The target is a DUF5655 domain-containing protein from Candidatus Marsarchaeota group 1.

Target sequence: MSVVFDRLPEEKKKLVSQIRAAIMELDKDILEQVRPHRIVYSKGFAMRDFAELVLERGKVVLRTLSRNYTKTIEIRSAEDIEKALQEAKSALLFV

Starting binder sequence: NPAPAPEITERDLFEIGRFEGLSPDQARRLVARFKELRAATGKSTNELYPLVAAVAEAIRRQDQ

The predicted pose of the binder on its target:
Amino acid sequence: MSVVFDRLPEEKKKLVSQIRAAIMELDKDILEQVRPHRIVYSKGFAMRDFAELVLERGKVVLRTLSRNYTKTIEIRSAEDIEKALQEAKSALLFV
Amino acid sequence: NPAPAPEITERDLFEIGRFEGLSPDQARRLVARFKELRAATGKSTNELYPLVAAVAEAIRRQDQ
């Protein structure tokens, strides 16, 4: 249960549900941790976070995490989900 | 009965402030302000969360 995401308008909650489901399909070993203010993704055996969903100034964003850089993709529509998934898949390779 | 929603911790609130565009010092002030609000109202951080954007904006304006 996420306090921050549960308070979003229905349209944005649907986008969050869509991107969450899509991320979990990228790899069988992905772990999702739902915190009150963000959702964190790690690959279980590596124990390193590779992505997170956050709310930045009212905007749903996916942040991809790697050893050397962070990328941020705003999720405004289903088109953004595909872009975000490509970045998440790339980050997963470097976990 | 269903488990209650986890409380937003002070560390969580600091991170929320950073996501609102606050500097580290400003995010610490947001946390302090919410501590005052909890004491004044008796409400939890989860209950006060809707005020986050307004408090963050007030802090930004104060520093301009």

All structures and binding outcomes here are computed predictions, and none has been measured experimentally.

The first candidate is A5W/D12W. Its predicted interface is likely worse than that of the template, the best design so far, which at this point is the starting binder. Large aromatic rings replace an alanine in the binder's N-terminal loop and an aspartate in helix 1. Neither design settles into a reliable position on the target, so no contact accounts for the decline.

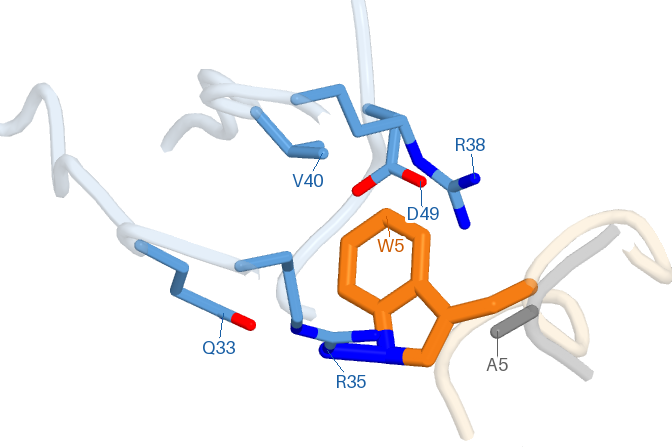
A5W near target R35, R38 and V40, with the old binder overlaid on the new pose, the old side chain in gray, the new one in orange and target residues in blue. Here and below, any dashes link polar atoms that lie close in one sampled model; the text follows the consensus of the predictions, so the two can differ.

The F19Y/E20M substitutions reduce predicted affinity for the target. Both lie in helix 1, where one adds a hydroxyl to an aromatic ring and the other exchanges an acid for a flexible nonpolar chain. The binding mode stays uncertain.

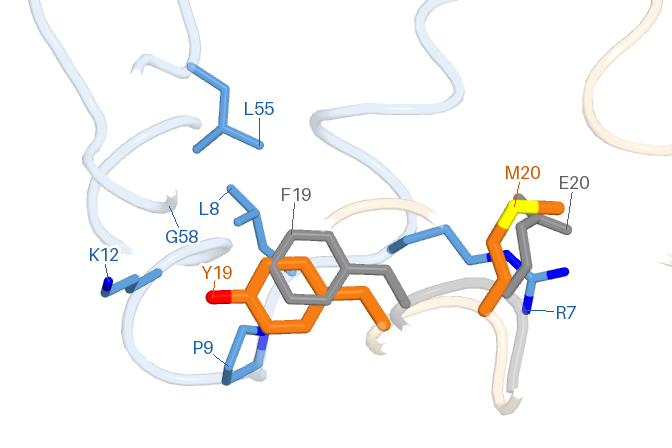
F19Y/E20M near target R7, L8 and L55, with the old binder overlaid on the new pose.

As a variant of the template, I16K/E20Y is predicted to be a weaker binder. Helix 1 gains a positive charge and loses a negative one, but there is no trustworthy pose in which to trace the effect.

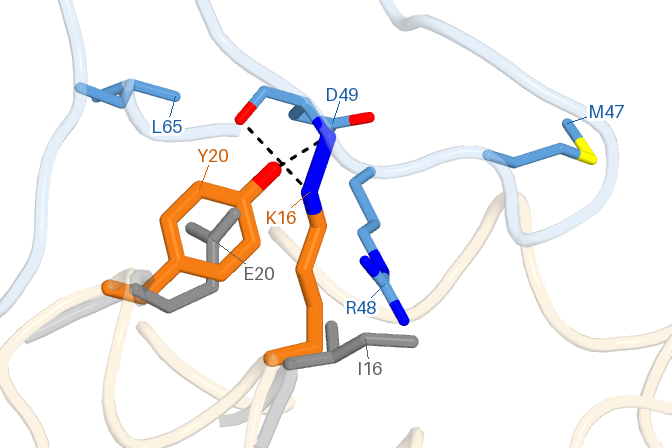
I16K/E20Y near target M47, R48 and D49, with the old binder overlaid on the new pose.

Relative to the template, N46D makes a poorer binder in the prediction. This helix 3 substitution turns an amide into an acid of nearly the same shape, and the binder's placement remains unresolved.

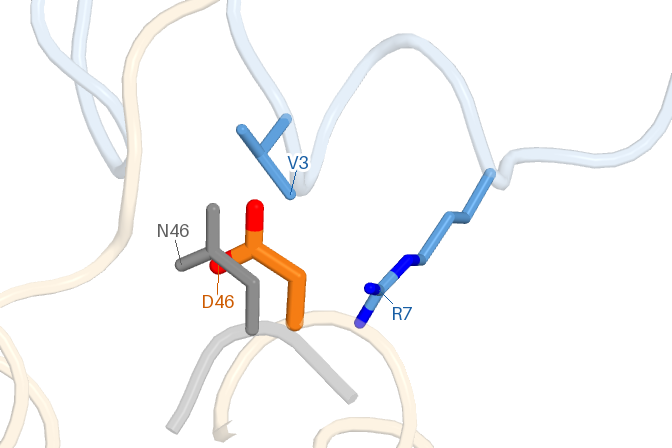
N46D with target V3 and R7.

The modelled interface of D12N/F19W is likely worse than the template's. Helix 1 loses a charge at position 12 and takes a larger ring at 19. With docking still uncertain, the two effects cannot be separated.

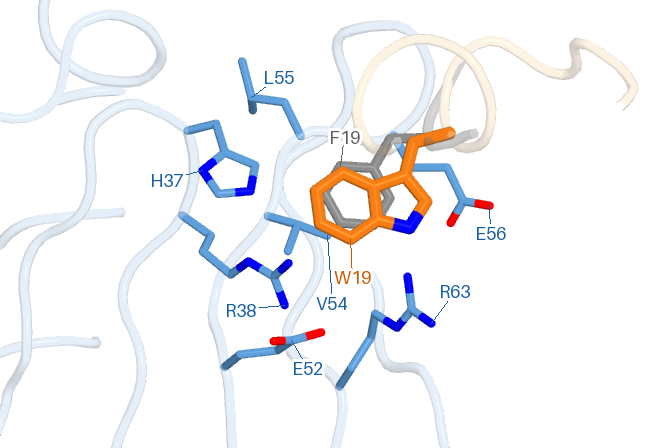
F19W with target H37, R38, V54 and R63.

The A3P substitution is about neutral for predicted affinity. Proline restricts the backbone of an already proline-rich N-terminal loop without producing a defined complex. The template stays as it is.

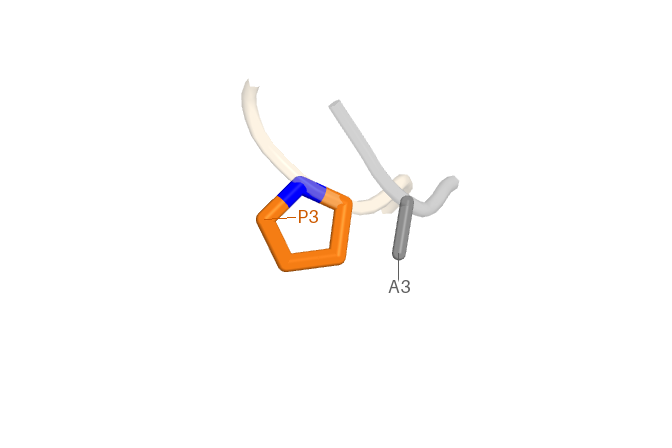
A3P, with no target residue close enough to be drawn.

E15Q/G21K is expected to bind more weakly than the template. It neutralizes an acid in helix 1 and puts a lysine in the following loop, making the binder more positive. No dependable contacts are available to explain the result.

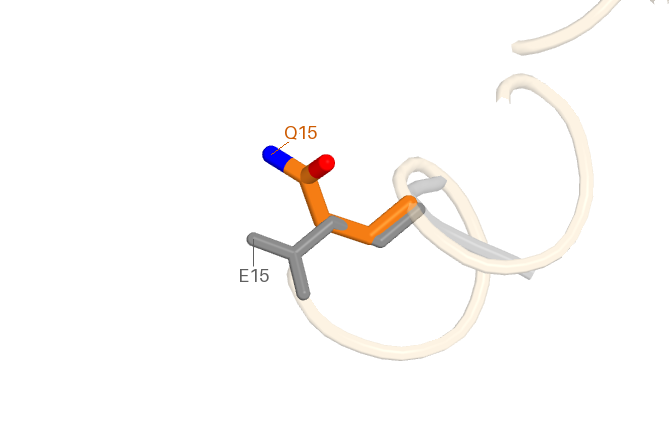
E15Q, with the old binder overlaid on the new pose and no target residue close enough to be drawn.

Compared with the template, I16A/F19Y gives a poorer predicted binder. Helix 1 loses most of a branched hydrophobic side chain at 16 and keeps a ring at 19. Again the binder finds no convincing site.

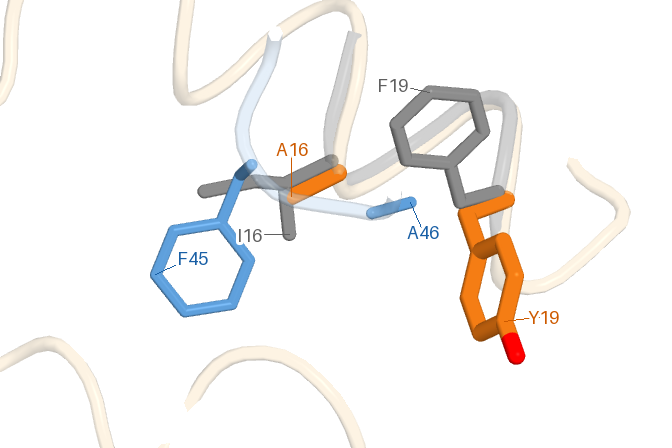
I16A/F19Y near target F45 and A46, with the old binder overlaid on the new pose.

For N46I, the computed interface is likely worse than the template's. A hydrophobic residue at this helix 3 position leaves the pose unsettled, just as aspartate does.

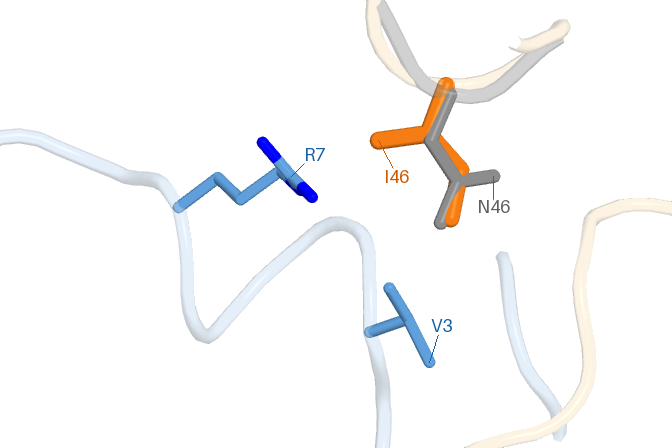
N46I near target V3 and R7, with the old binder overlaid on the new pose.

The I8E substitution lowers predicted affinity. It puts a charge in place of a hydrophobic side chain in the loop before helix 1. Without a credible pose for either design, the cause is unclear.

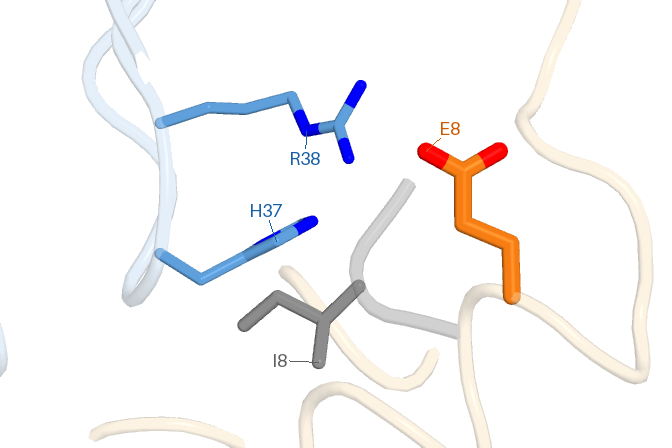
I8E near target H37 and R38, with the old binder overlaid on the new pose.

As a variant of the template, A5E/F19D is predicted to be a far stronger binder. A defined complex now appears. In the binder's N-terminal loop, E5 lies against target V3 and forms a salt bridge with target R7. In helix 1, D19 bridges to target R38 and R63, both on strands.

The acids thus meet positive charges in two separate parts of the site, which plausibly fixes the binder's orientation in a way that alanine and phenylalanine cannot. They arrive together, so neither can take the credit alone. A5E/F19D becomes the template.

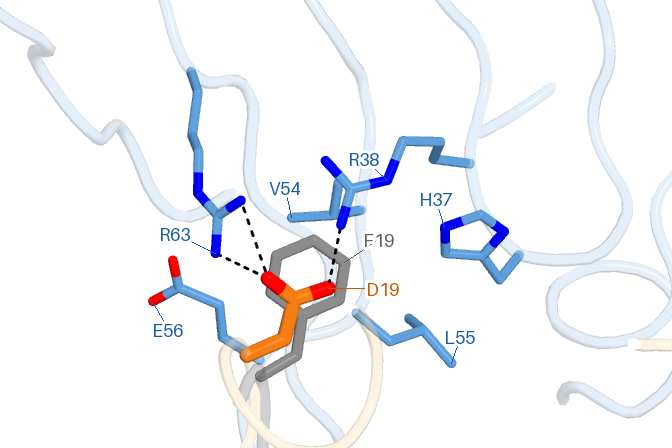
F19D with target H37, R38, V54, E56 and R63.

Relative to this template, E5P/N46E makes a far poorer predicted binder, and the defined pose is lost. In the template, binder E5 pairs with target R7, binder N46 makes a backbone hydrogen bond to the same arginine, and both touch target V3. Proline cannot form the salt bridge, and an acid at 46 evidently does not make up for it. Disturbing both partners of this patch at once may explain the size of the loss.

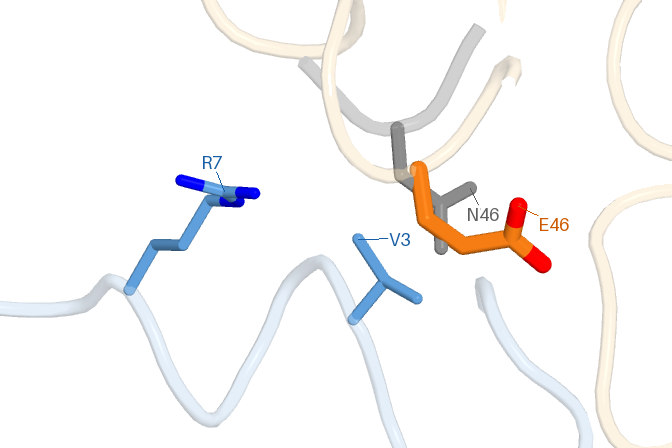
N46E with target V3 and R7.

The predicted interface of P6L/R18M is likely better than the template's. Binder P6 rests only on target P36, whereas L6 reaches target M1, V34, R35 and P36 and makes a backbone-to-backbone hydrogen bond with M1. Leucine offers a longer nonpolar side chain and the backbone NH that proline lacks. Nearby, binder A3 now touches target M1, and binder Y49 meets target V3 as binder N46 leaves it.

Position 18 in helix 1 has no persistent target contact as either arginine or methionine. The contacts point to L6 as the source of the gain, though it is not tested alone. Both substitutions are carried forward.

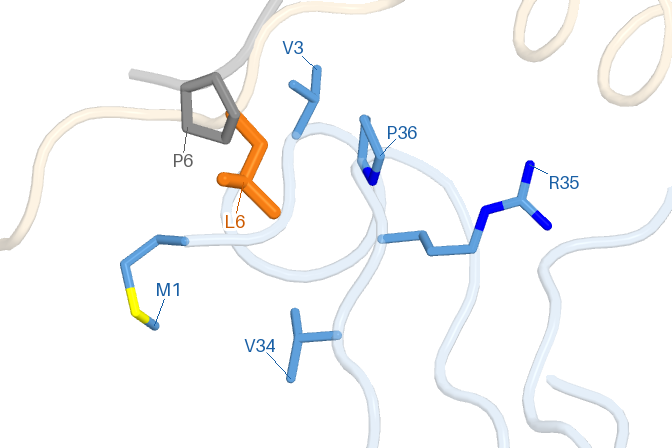
P6L with target M1, V3, V34, R35 and P36.

The I8V/D19L substitutions sharply reduce predicted affinity. Binder position 8 touches target V3 as either isoleucine or valine. The larger change is at 19, where leucine lies against target V54 and has a backbone hydrogen bond with target R57, but gives up the salt bridges to target R38 and R63. Losing them probably outweighs any relief from removing an acid near target E56. The template is kept.

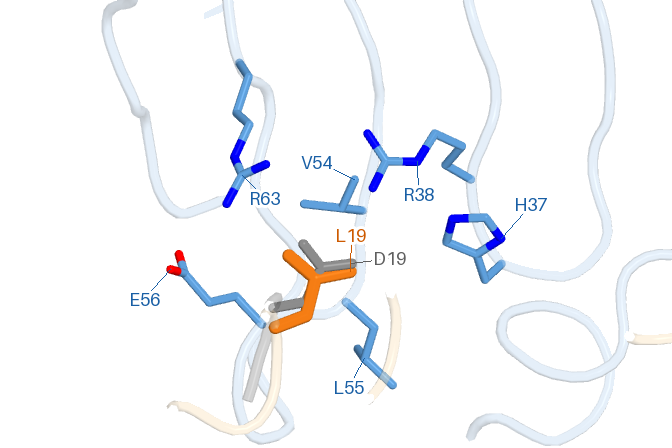
D19L with target H37, R38, V54, E56 and R63.

E15D/P50S is expected to be a much weaker binder than the template. In helix 1, E15 forms a salt bridge with target R35 and both hydrogen-bonds to and lies against target H37. D15 still touches H37 but makes neither polar interaction, and binder D12 also loses its bridge to R35. In helix 3, P50 only grazes target R7, and S50 has no lasting contact.

Aspartate has the same charge as glutamate but is one methylene shorter, so reach seems to matter at 15. A structural cost from replacing the proline cannot be excluded.

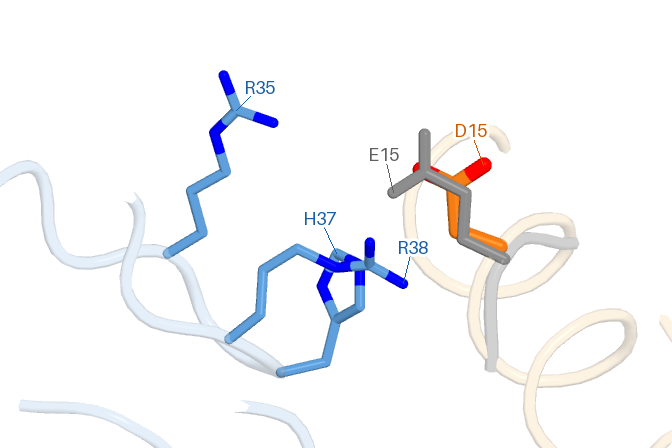
E15D with target R35, H37 and R38.

Relative to the template, G21L makes a better predicted binder. Glycine in the loop after helix 1 only brushes target R57, while leucine settles against target E56 and R57. Although these residues end in charges, their side chains have nonpolar stems that a leucine can cover. This single substitution appears to extend the edge of the interface, and it joins the template.

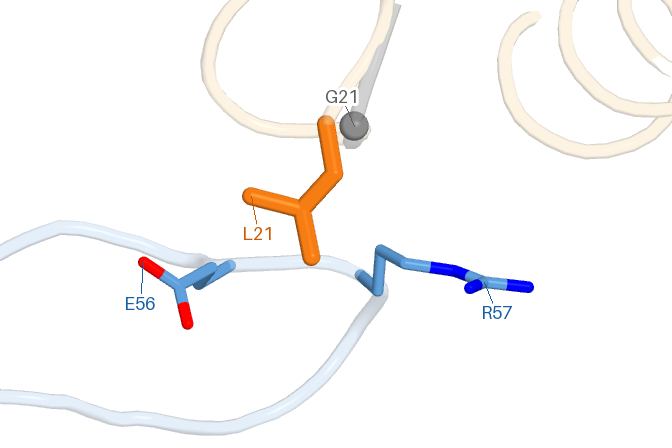
G21L with target E56 and R57.

The modelled interface of N46H/Y49L is likely far worse than the template's. Both substitutions are in helix 3. H46 keeps the backbone hydrogen bond to target R7 and adds contact with target V3, but L49 reaches only V3, where tyrosine covers both V3 and V4.

The binder's N-terminal loop also loosens: A3 leaves target M1, and E5 loses both target V3 and its salt bridge to R7. Helix 3 and this loop share a patch of the target, so reshaping one may displace the other. Either substitution could be responsible, and neither is kept.

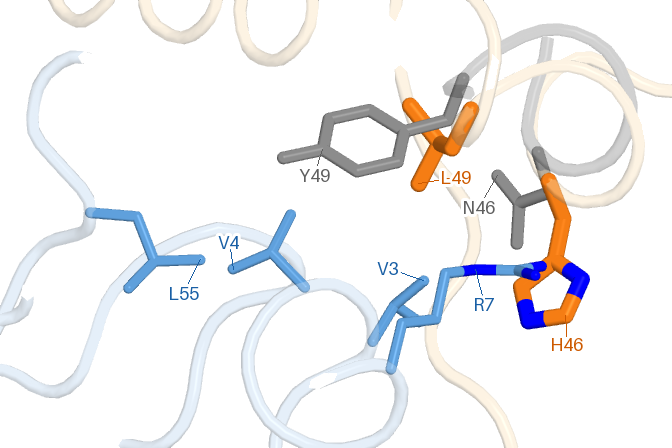
N46H/Y49L with target V3, V4, R7 and L55.

The E20M substitution greatly reduces predicted affinity. Binder E20, in helix 1, lies against target R57, and methionine keeps only a glancing contact. That change alone hardly explains so large a drop. Glutamate makes no salt bridge here, but its charge may still complement this arginine-rich surface or help hold the binder's own structure. The template retains E20.

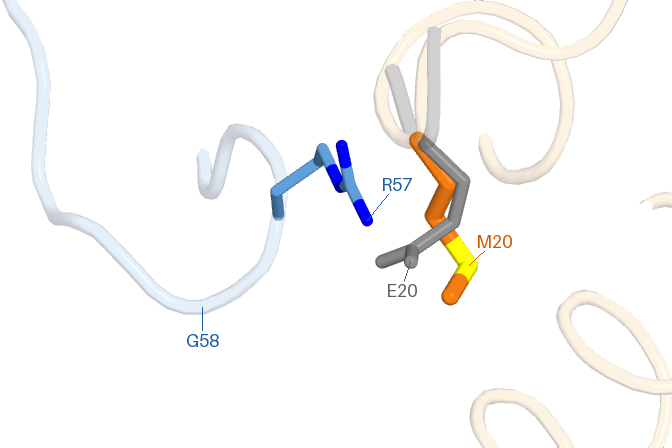
E20M with target R57 and G58.

As a variant of the template, E5A/I8M is predicted to bind more weakly. Binder A5 has no stable target contact, giving up glutamate's hold on target V3 and R7. The longer M8 keeps target V3 and also reaches P36. Binder N46 gains contact with target V3, and binder Y49 and P50 with target R7.

Meanwhile, binder A3 leaves target M1, L6 loses its backbone hydrogen bond to M1, and E15 no longer lies against target H37. The added packing apparently does not repay the lost salt bridge and these other contacts, so the template stands.

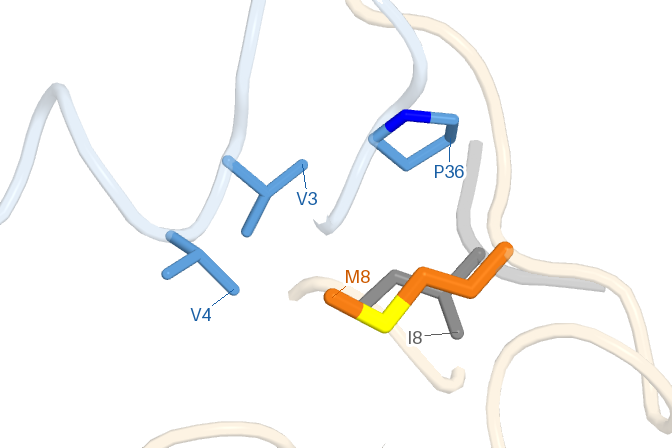
I8M with target V3, V4 and P36.

The best design overall carries A5E/P6L/R18M/F19D/G21L. It has a confidently modelled interface and is predicted to bind far better than the starting binder.

Final binder sequence: NPAPELEITERDLFEIGMDELLSPDQARRLVARFKELRAATGKSTNELYPLVAAVAEAIRRQDQ

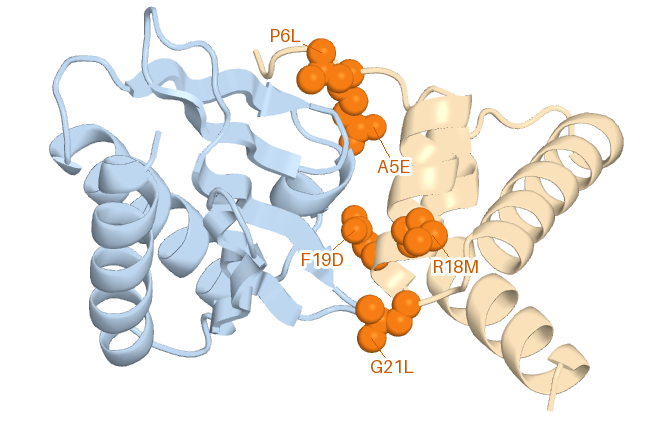
The whole final complex, with the target in pale blue, the binder in pale orange and the side chains that differ from the start as orange spheres.

Against this target, the predictions favor acids placed to meet its arginines. Binder E5 pairs with target R7, binder D12 and E15 with target R35, and binder D19 with target R38 and R63. E15 also hydrogen-bonds to target H37, which binder D12 and I16 lie against, and seems to need glutamate's length. E20 is best kept beside target R57, as its replacement alone causes a large predicted loss. Placement appears to matter more than net charge, since N46D and I8E both set the starting design back.

Around these charges, the predictions favor nonpolar packing. Leucine at binder position 6 covers target M1 and V34 through P36 while making a backbone hydrogen bond, and leucine at 21 covers target E56 and R57. Binder I8 and the ring of Y49 meet target V3, with Y49 extending to V4. Asparagine is the preferred residue at binder position 46, where every candidate with a replacement fares worse, while M18 has no evident interface role.

The predictions argue against removing the acid at 5, putting a hydrophobic residue at 19 or 20, shortening 15, or reshaping 46 and 49 together, although most of this evidence comes from paired substitutions. Extra packing is favored where it leaves the salt bridges intact.